# Mutating a minibinder against a DUF4259 protein

The target is a DUF4259 domain-containing protein from Bacteroidota.

Target sequence: MGTWGPAIFSDDLACDIRNDFKELIGDGFDSEQATSALIKEHQDSINDSDESSVFWFALADTQWKTGRLIDIVLKKTLEIIEFGSDLERWKEDPKNLKKRKVAITKLKQQLLTEQPKEKRIPKIYREESIFNIGDIFSYKSKLEKKALFRVIGIHQDKGGRFSVCELLDWFEKELPIKNGLLSKGKIDTNKLSKLKVRTFENEKKQFMLGEITTKYKPKDEWFELITTKSKPHQKDTGYSVIFWRNLDKLLINEFEK

Starting binder: MFKFRQRGPGSAEHREKFKKMEKLLKEKYGIDLKEVLKELGISPELRLSYIKRRVIKYLKSKGYSKKDLKKIYKELSEIQGNYFRNR

Here is the predicted structure of the unmutated complex.
Amino acid sequence: MGTWGPAIFSDDLACDIRNDFKELIGDGFDSEQATSALIKEHQDSINDSDESSVFWFALADTQWKTGRLIDIVLKKTLEIIEFGSDLERWKEDPKNLKKRKVAITKLKQQLLTEQPKEKRIPKIYREESIFNIGDIFSYKSKLEKKALFRVIGIHQDKGGRFSVCELLDWFEKELPIKNGLLSKGKIDTNKLSKLKVRTFENEKKQFMLGEITTKYKPKDEWFELITTKSKPHQKDTGYSVIFWRNLDKLLINEFEK
Amino acid sequence: MFKFRQRGPGSAEHREKFKKMEKLLKEKYGIDLKEVLKELGISPELRLSYIKRRVIKYLKSKGYSKKDLKKIYKELSEIQGNYFRNR
Repeated sequence: MGTWGPAIFSDDLACDIRNDFKELIGDGFDSEQATSALIKEHQDSINDSDESSVFWFALADTQWKTGRLIDIVLKKTLEIIEFGSDLERWKEDPKNLKKRKVAITKLKQQLLTEQPKEKRIPKIYREESIFNIGDIFSYKSKLEKKALFRVIGIHQDKGGRFSVCELLDWFEKELPIKNGLLSKGKIDTNKLSKLKVRTFENEKKQFMLGEITTKYKPKDEWFELITTKSKPHQKDTGYSVIFWRNLDKLLINEFEK
Repeated sequence: MFKFRQRGPGSAEHREKFKKMEKLLKEKYGIDLKEVLKELGISPELRLSYIKRRVIKYLKSKGYSKKDLKKIYKELSEIQGNYFRNR
């Protein structure tokens, strides 16, 4: 039972419901759509005698506080409070039972008052890699030196779309260009294809690059697509995670030694 | 479509914490976490808070005492931390 105290949000499930509701709203769901999605996803908790009240209390309180309380959630929550079923799991802990009764009474009183105005809830950050397997792209560091990454895989989950990359043995102000008069300034595909894979110290040879907050979102101007359809030099054996915010430091440490 | 999965860069942290939970359960309690998840039909990639709740419910169904369940829950929670609360 993921509960560490008698307060409504002193519980893992309660906190998950609050966060998931806000995330759905931020993604453009209205309150009814978000509620329907949560009921569908949390059937195991709703049907569990120890978790059902935790789900409904968290949802009701979160909806009320964000100005999005809907009738079905209000009615269900008030029914559970009236039946007293939530208190059964506290009856062998009299000190916390007393505190739980206070928390529930406060919740009921809150739900029966006029809720606040609807609050804007921002969309959460999601990584949005534009690259595909076989791409080589350059990353321009703050030193104006450019690193080269080959995309060897794509990881996609709730946090977005991420490139899984190899680091190539290049960290210079210029891209690998041809030296001849007729080819001046063109990418030297032979030199590029011969670059060896590097590692960061104490890391795997493969790296998932990304971020988790808008504050550190990578800027488009840092990147340039160099080639496509390249072949990886190594087997996919797992990867380290590298945040964009740390990449310059890691590159300098690797290449400046 | 909505999943209880860990987000991208947090996946490495999730894997490290999962391994610590696995080690704790095996060494201290003789519980094979991956086998429990397999029996429950639950992916190891789901949120640690969900995995923790499901494991505790499973152990309760197997007759573990309230005292033991509270101890196990506390130890798993210490490994998990609270980063899921403030996504």

Every structure and every change in binding described here is a prediction, not a measurement.

1. S49G/R54V/K57I alters the binder's third helix, where Ser49 hydrogen-bonds to target Asp16, Arg54 pairs with Asp44, and Lys57 pairs with Asp48 and Glu51. The model expects binding to fall sharply, and finds no convincing pose. Stripping polar partners from an acidic surface is the likely cause, though the mutations cannot be judged separately. The starting binder remains the working design.

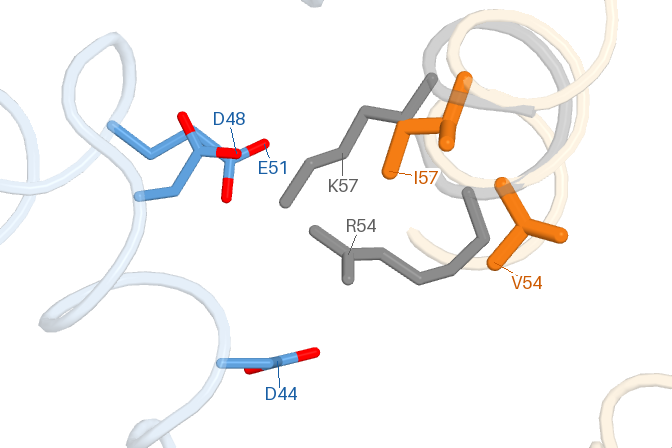
R54V and K57I near target Asp44, Asp48 and Glu51, with old side chains gray, new ones orange and target residues blue. Only one of the repeated predictions is pictured each time, with dashes for its possible hydrogen bonds; the text follows the consensus of the predictions, so the two can differ.

2. P9R changes a loop proline that rests against target Phe162, Gly210, Glu211, Ile212 and Phe243. Predicted binding is diminished, and the mutant is dropped. The binder shifts, and Arg9 hydrogen-bonds to the target's Tyr125 backbone, keeping only Ile212 of the old partners. A charged side chain probably suits this largely hydrophobic patch poorly.

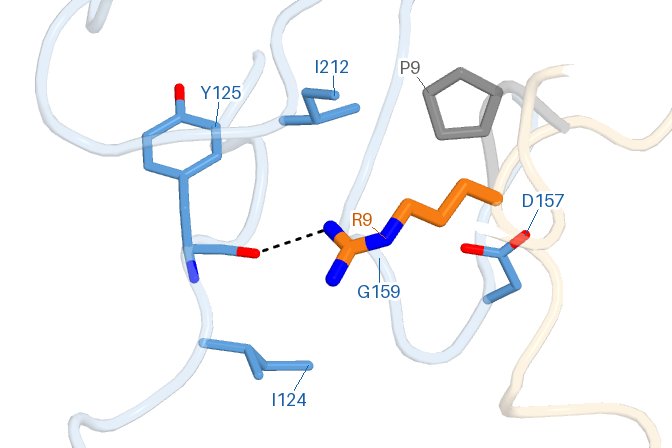
P9R with target Tyr125, Gly159 and Ile212.

3. R15W/R53M/R54N replaces three binder arginines. Arg15, in the first helix, grazes target Tyr239; Arg53, in the third, touches Leu13 and forms salt bridges with Asp16 and Glu51; Arg54 pairs with Asp44. The prediction is that binding is far down, with no reliable pose. As in mutant 1, lost charge pairing is a plausible reason. The working design stands.

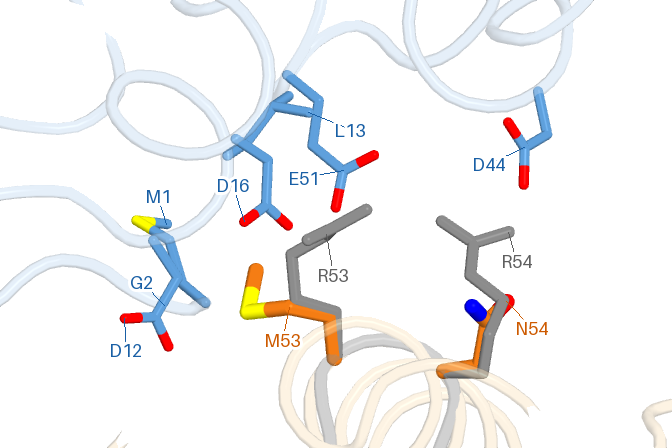
R53M and R54N near target Leu13, Asp16, Asp44 and Glu51.

4. P9F/S11I revisits the proline on the hydrophobic patch and changes first-helix Ser11, which only brushes target His155 and Asp157. The model expects binding to rise, and this becomes the working design. Phe9 keeps most of the proline's partners and adds target Met208, Leu209, Val241 and Ile242, while Ile11 leans on His155. Fuller coverage of the patch probably helps, although neither mutation is tested alone.

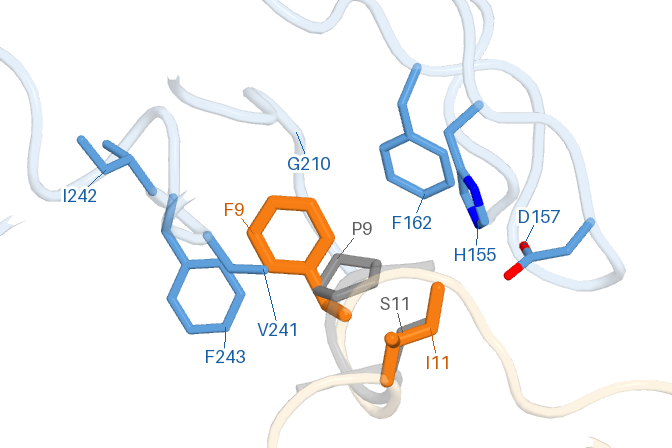
P9F and S11I with target His155, Phe162, Val241, Ile242 and Phe243.

5. I56A shortens a third-helix side chain that touches target Met1. Predicted binding is about preserved, so the working design keeps Ile56. Alanine still reaches Met1, suggesting that the extra bulk contributes little.

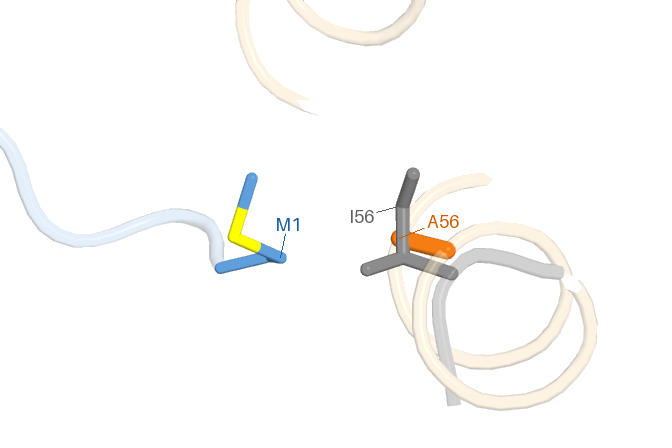
I56A beside target Met1.

6. F2I/Y50V removes two aromatic rings: loop residue Phe2 lies against target Glu41 and His42, and third-helix Tyr50 hydrogen-bonds to Asp44. The computed call is that binding is down, and both mutations are discarded. The pose moves, Ile2 finds no stable partner, and Val50 only skims target Asp16. The smaller side chains may lack the reach, and valine cannot replace tyrosine's hydrogen bond.

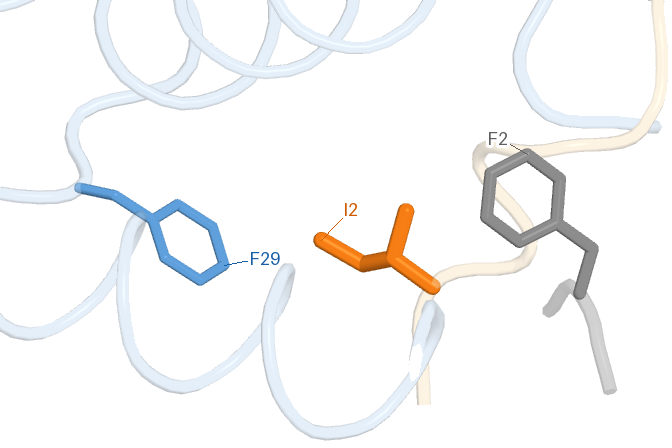
F2I near target Phe29.

7. F9W/L69M enlarges the ring on the hydrophobic patch and changes fourth-helix Leu69, which touches target Met1. The model expects binding to fall, so neither is kept. Trp9 retains most contacts and hydrogen-bonds to the target's Glu211 backbone, but loses Met208; Met69 hardly reaches Met1. Either a poorer ring fit or the looser Met1 contact could be responsible.

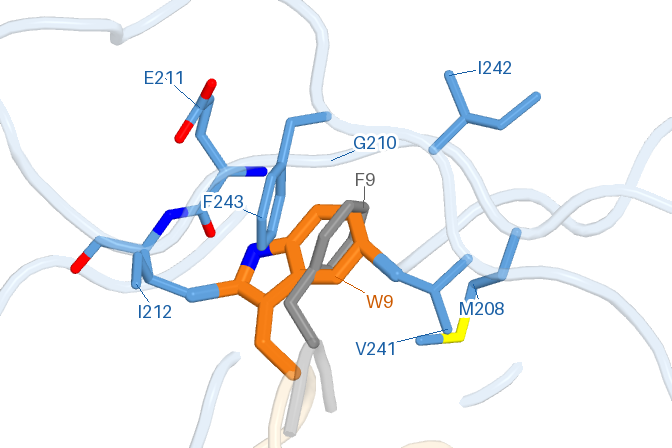
F9W with target Met208, Glu211, Ile212 and Phe243.

8. R47Y/L69F changes Leu69, beside target Met1, and loop residue Arg47, which forms salt bridges with target Asp16 and Asp20 despite the like charge of nearby Lys158. Predicted binding is greatly diminished, and no trustworthy pose emerges. Losing the salt bridges may explain this, though Phe69 could also crowd its site. The working design is unchanged.

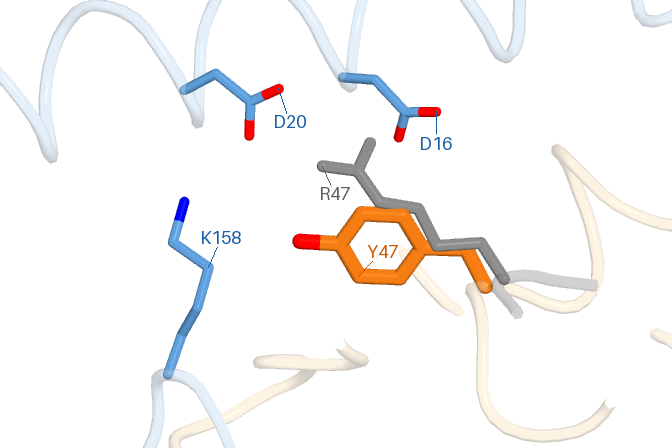
R47Y near target Asp16, Asp20 and Lys158.

9. R7V/R47Y/Y73N combines the same Arg47 mutation with changes to loop residue Arg7, which lies along target Lys158 and Gly159, and fourth-helix Tyr73, which covers Met1 and hydrogen-bonds to the Gly2 backbone. The prediction has binding far down, and the mutant is set aside. In a shifted pose, Tyr47 touches target Asp16 without a salt bridge, while Val7 and Asn73 make only glancing contacts. Several anchors seem to weaken together.

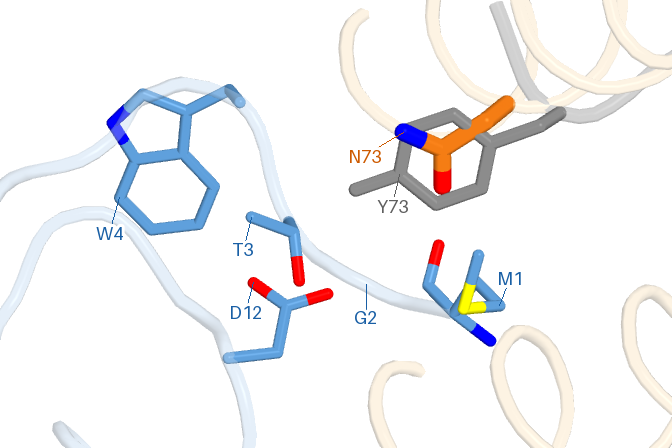
Y73N with target Met1, Gly2 and Thr3.

10. R47T/R53I replaces two binder arginines that share target Asp16, with Arg47 also reaching Asp20 and Arg53 reaching Glu51 and Leu13. The model expects binding to fall steeply and cannot place the binder with confidence. Short, neutral side chains presumably leave these carboxylates without partners. Both arginines stay.

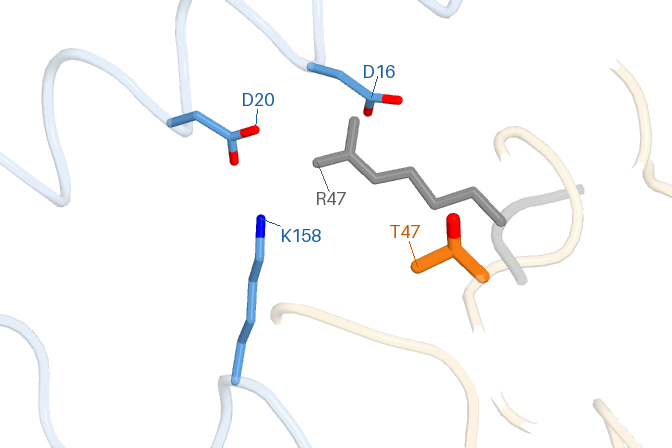
R47T near target Asp16, Asp20 and Lys158.

11. G8A adds a methyl group to a loop glycine whose backbone hydrogen-bonds to target Asp157. Predicted binding is greatly diminished, so glycine stays. Ala8 keeps the bond and touches target Phe162, but the binder moves and its Arg54 loses Asp44. The loop may need glycine's small size or its access to unusual backbone angles.

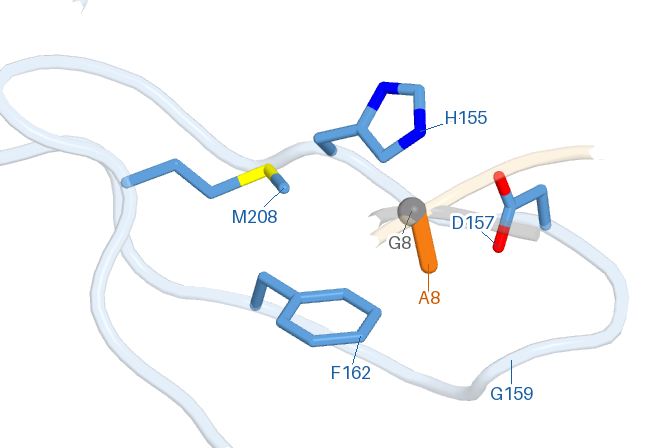
G8A with target Asp157 and Phe162.

12. F2S/R7Y/R85F changes three loop residues. Phe2 contacts target Glu41 and His42, Arg7 contacts Lys158 and Gly159, and Arg85 touches Trp4 and pairs with Asp12. The computed call is that binding is up, making this the working design. Tyr7 keeps the arginine's contacts and hydrogen-bonds to target Glu23, whereas Ser2 and Phe85 have no lasting partners. A neutral ring beside positive Lys158 is the likeliest benefit, but it is not isolated.

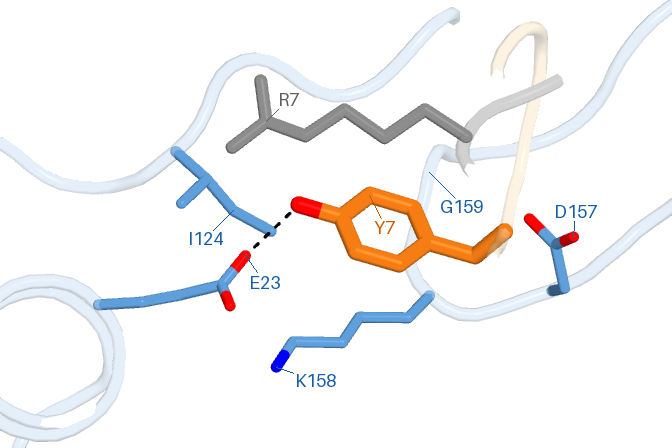
R7Y with target Glu23, Lys158 and Gly159.

13. Y73F/Y83W removes two binder hydroxyls. Tyr73 hydrogen-bonds to the target's Gly2 backbone, and loop residue Tyr83 to Asp16. The model expects binding to fall sharply, and the mutant is dropped. Phe73 still covers the target's N-terminus and Trp83 meets Phe243, but both hydrogen bonds are gone. Nonpolar contact apparently fails to compensate at one or both sites.

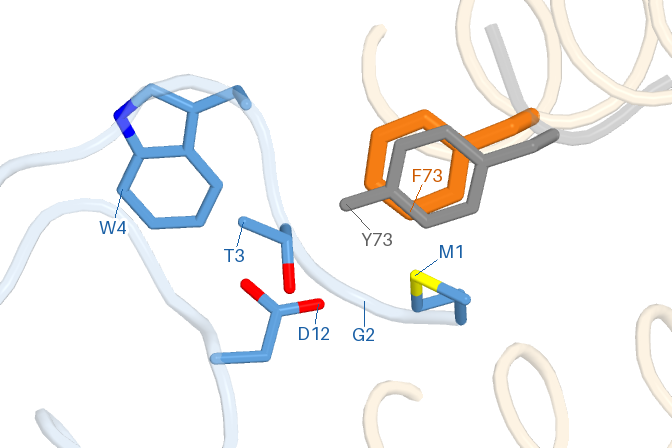
Y73F with target Met1, Gly2 and Thr3.

14. R47F changes only the arginine that bridges target Asp16 and Asp20. Predicted binding is greatly diminished, so Arg47 remains. Phe47 makes no steady contact, the pose shifts, and binder Arg54 loses Asp44. This single mutation supports the reading of mutants 8 to 10: the site seems to need a positive charge.

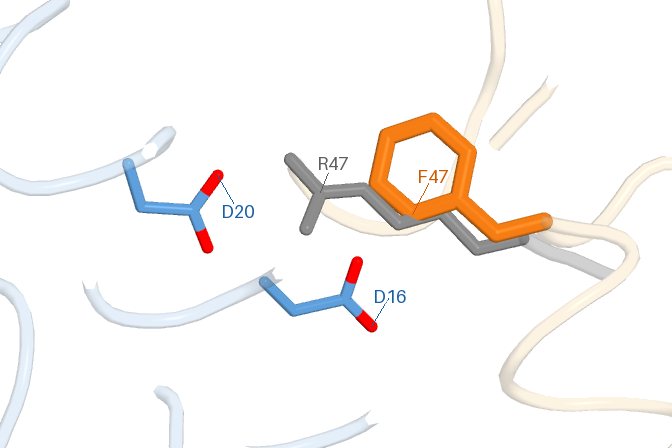
R47F near target Asp16 and Asp20.

15. Y50Q replaces the third-helix tyrosine that leans on and hydrogen-bonds to target Asp44. The prediction puts binding far down, and Tyr50 is retained. Gln50 bonds to target Asp16 instead, while binder Arg53 leaves Leu13 and picks up Asp44. Since both valine and polar glutamine appear in poorer mutants, the ring's size and shape probably matter.

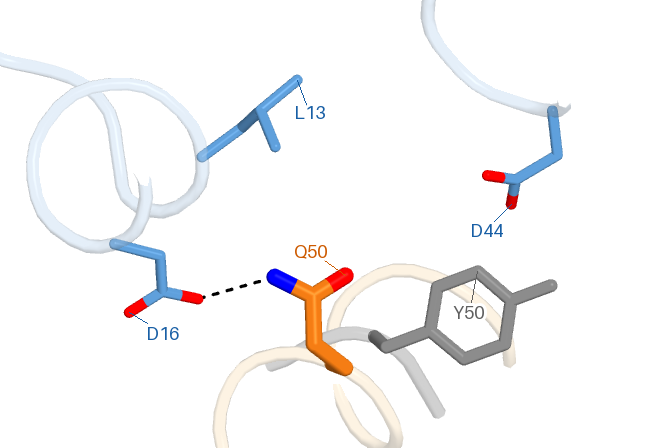
Y50Q with target Leu13, Asp16 and Asp44.

16. K52R keeps the charge of a third-helix lysine that pairs with target Asp12. The model expects binding to fall, and lysine stays. Arg52 forms the same salt bridge, so the contacts do not explain the loss.

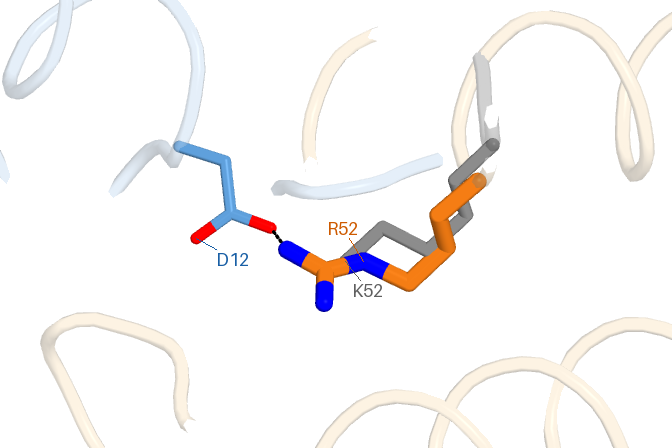
K52R beside target Asp12.

17. K3Y changes a loop lysine that lies against target Glu41. Predicted binding is enhanced, and this becomes the working design. In a shifted pose, Tyr3 settles against target Leu24 and Phe29 and hydrogen-bonds to Asp27 and Lys158; binder Phe4 gains Leu24 and Ala37. This mix of nonpolar and polar contact seems to outweigh the bonds lost elsewhere, including those from binder Arg47 to Asp16 and Tyr50 to Asp44.

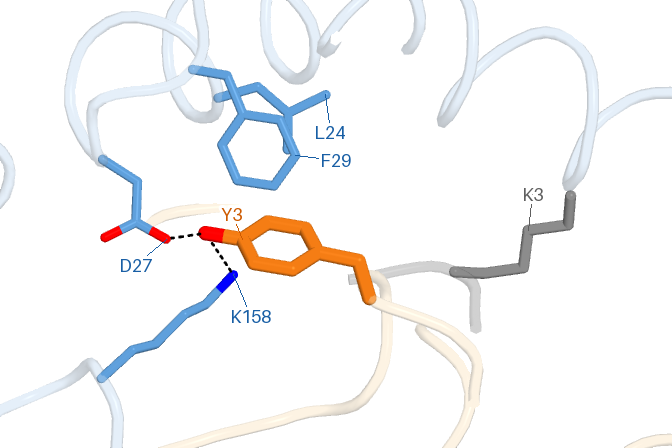
K3Y with target Leu24, Asp27, Phe29 and Lys158.

Mutant 17 is the best design overall. It carries F2S/K3Y/R7Y/P9F/S11I/R85F, has a confidently modelled interface, and is predicted to bind far better than the starting binder.

Final binder: MSYFRQYGFGIAEHREKFKKMEKLLKEKYGIDLKEVLKELGISPELRLSYIKRRVIKYLKSKGYSKKDLKKIYKELSEIQGNYFFNR

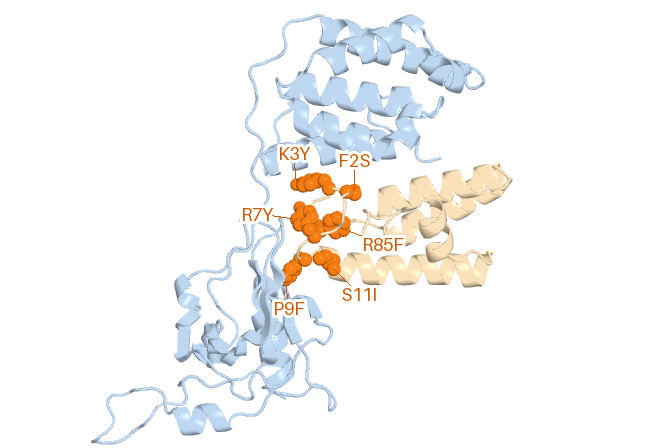
The final complex, with the target pale blue, the binder pale orange and the mutated side chains as orange spheres.

The predictions favor aromatic side chains in the binder's N-terminal loop. Phe9 covers the target's hydrophobic patch around Phe162, Ile212 and Phe243, and Phe4 sits against Leu24, Ala37 and Leu38. Tyrosine suits positions 3 and 7, where a ring can lie beside target Lys158 while a hydroxyl reaches Asp27 or Glu23. Position 8 should stay glycine.

Against the target's acidic face, they favor keeping positive charge: binder Arg47 at Asp20 and Glu23, Lys52 at Asp12, Arg53 at Asp16, Arg54 at Asp44, and Lys57 at Asp44, Asp48 and Glu51. Only Arg47 and Lys52 are tested singly. Binder Tyr50, now bonded to target Asp20 and His42, is worth keeping, as is probably Tyr73 at the target's N-terminus. Position 56 tolerates alanine.

They disfavor neutralizing the binder's basic cluster, putting arginine on the hydrophobic patch, and removing the ring at position 50. Even changes as modest as G8A and K52R are predicted to cost binding.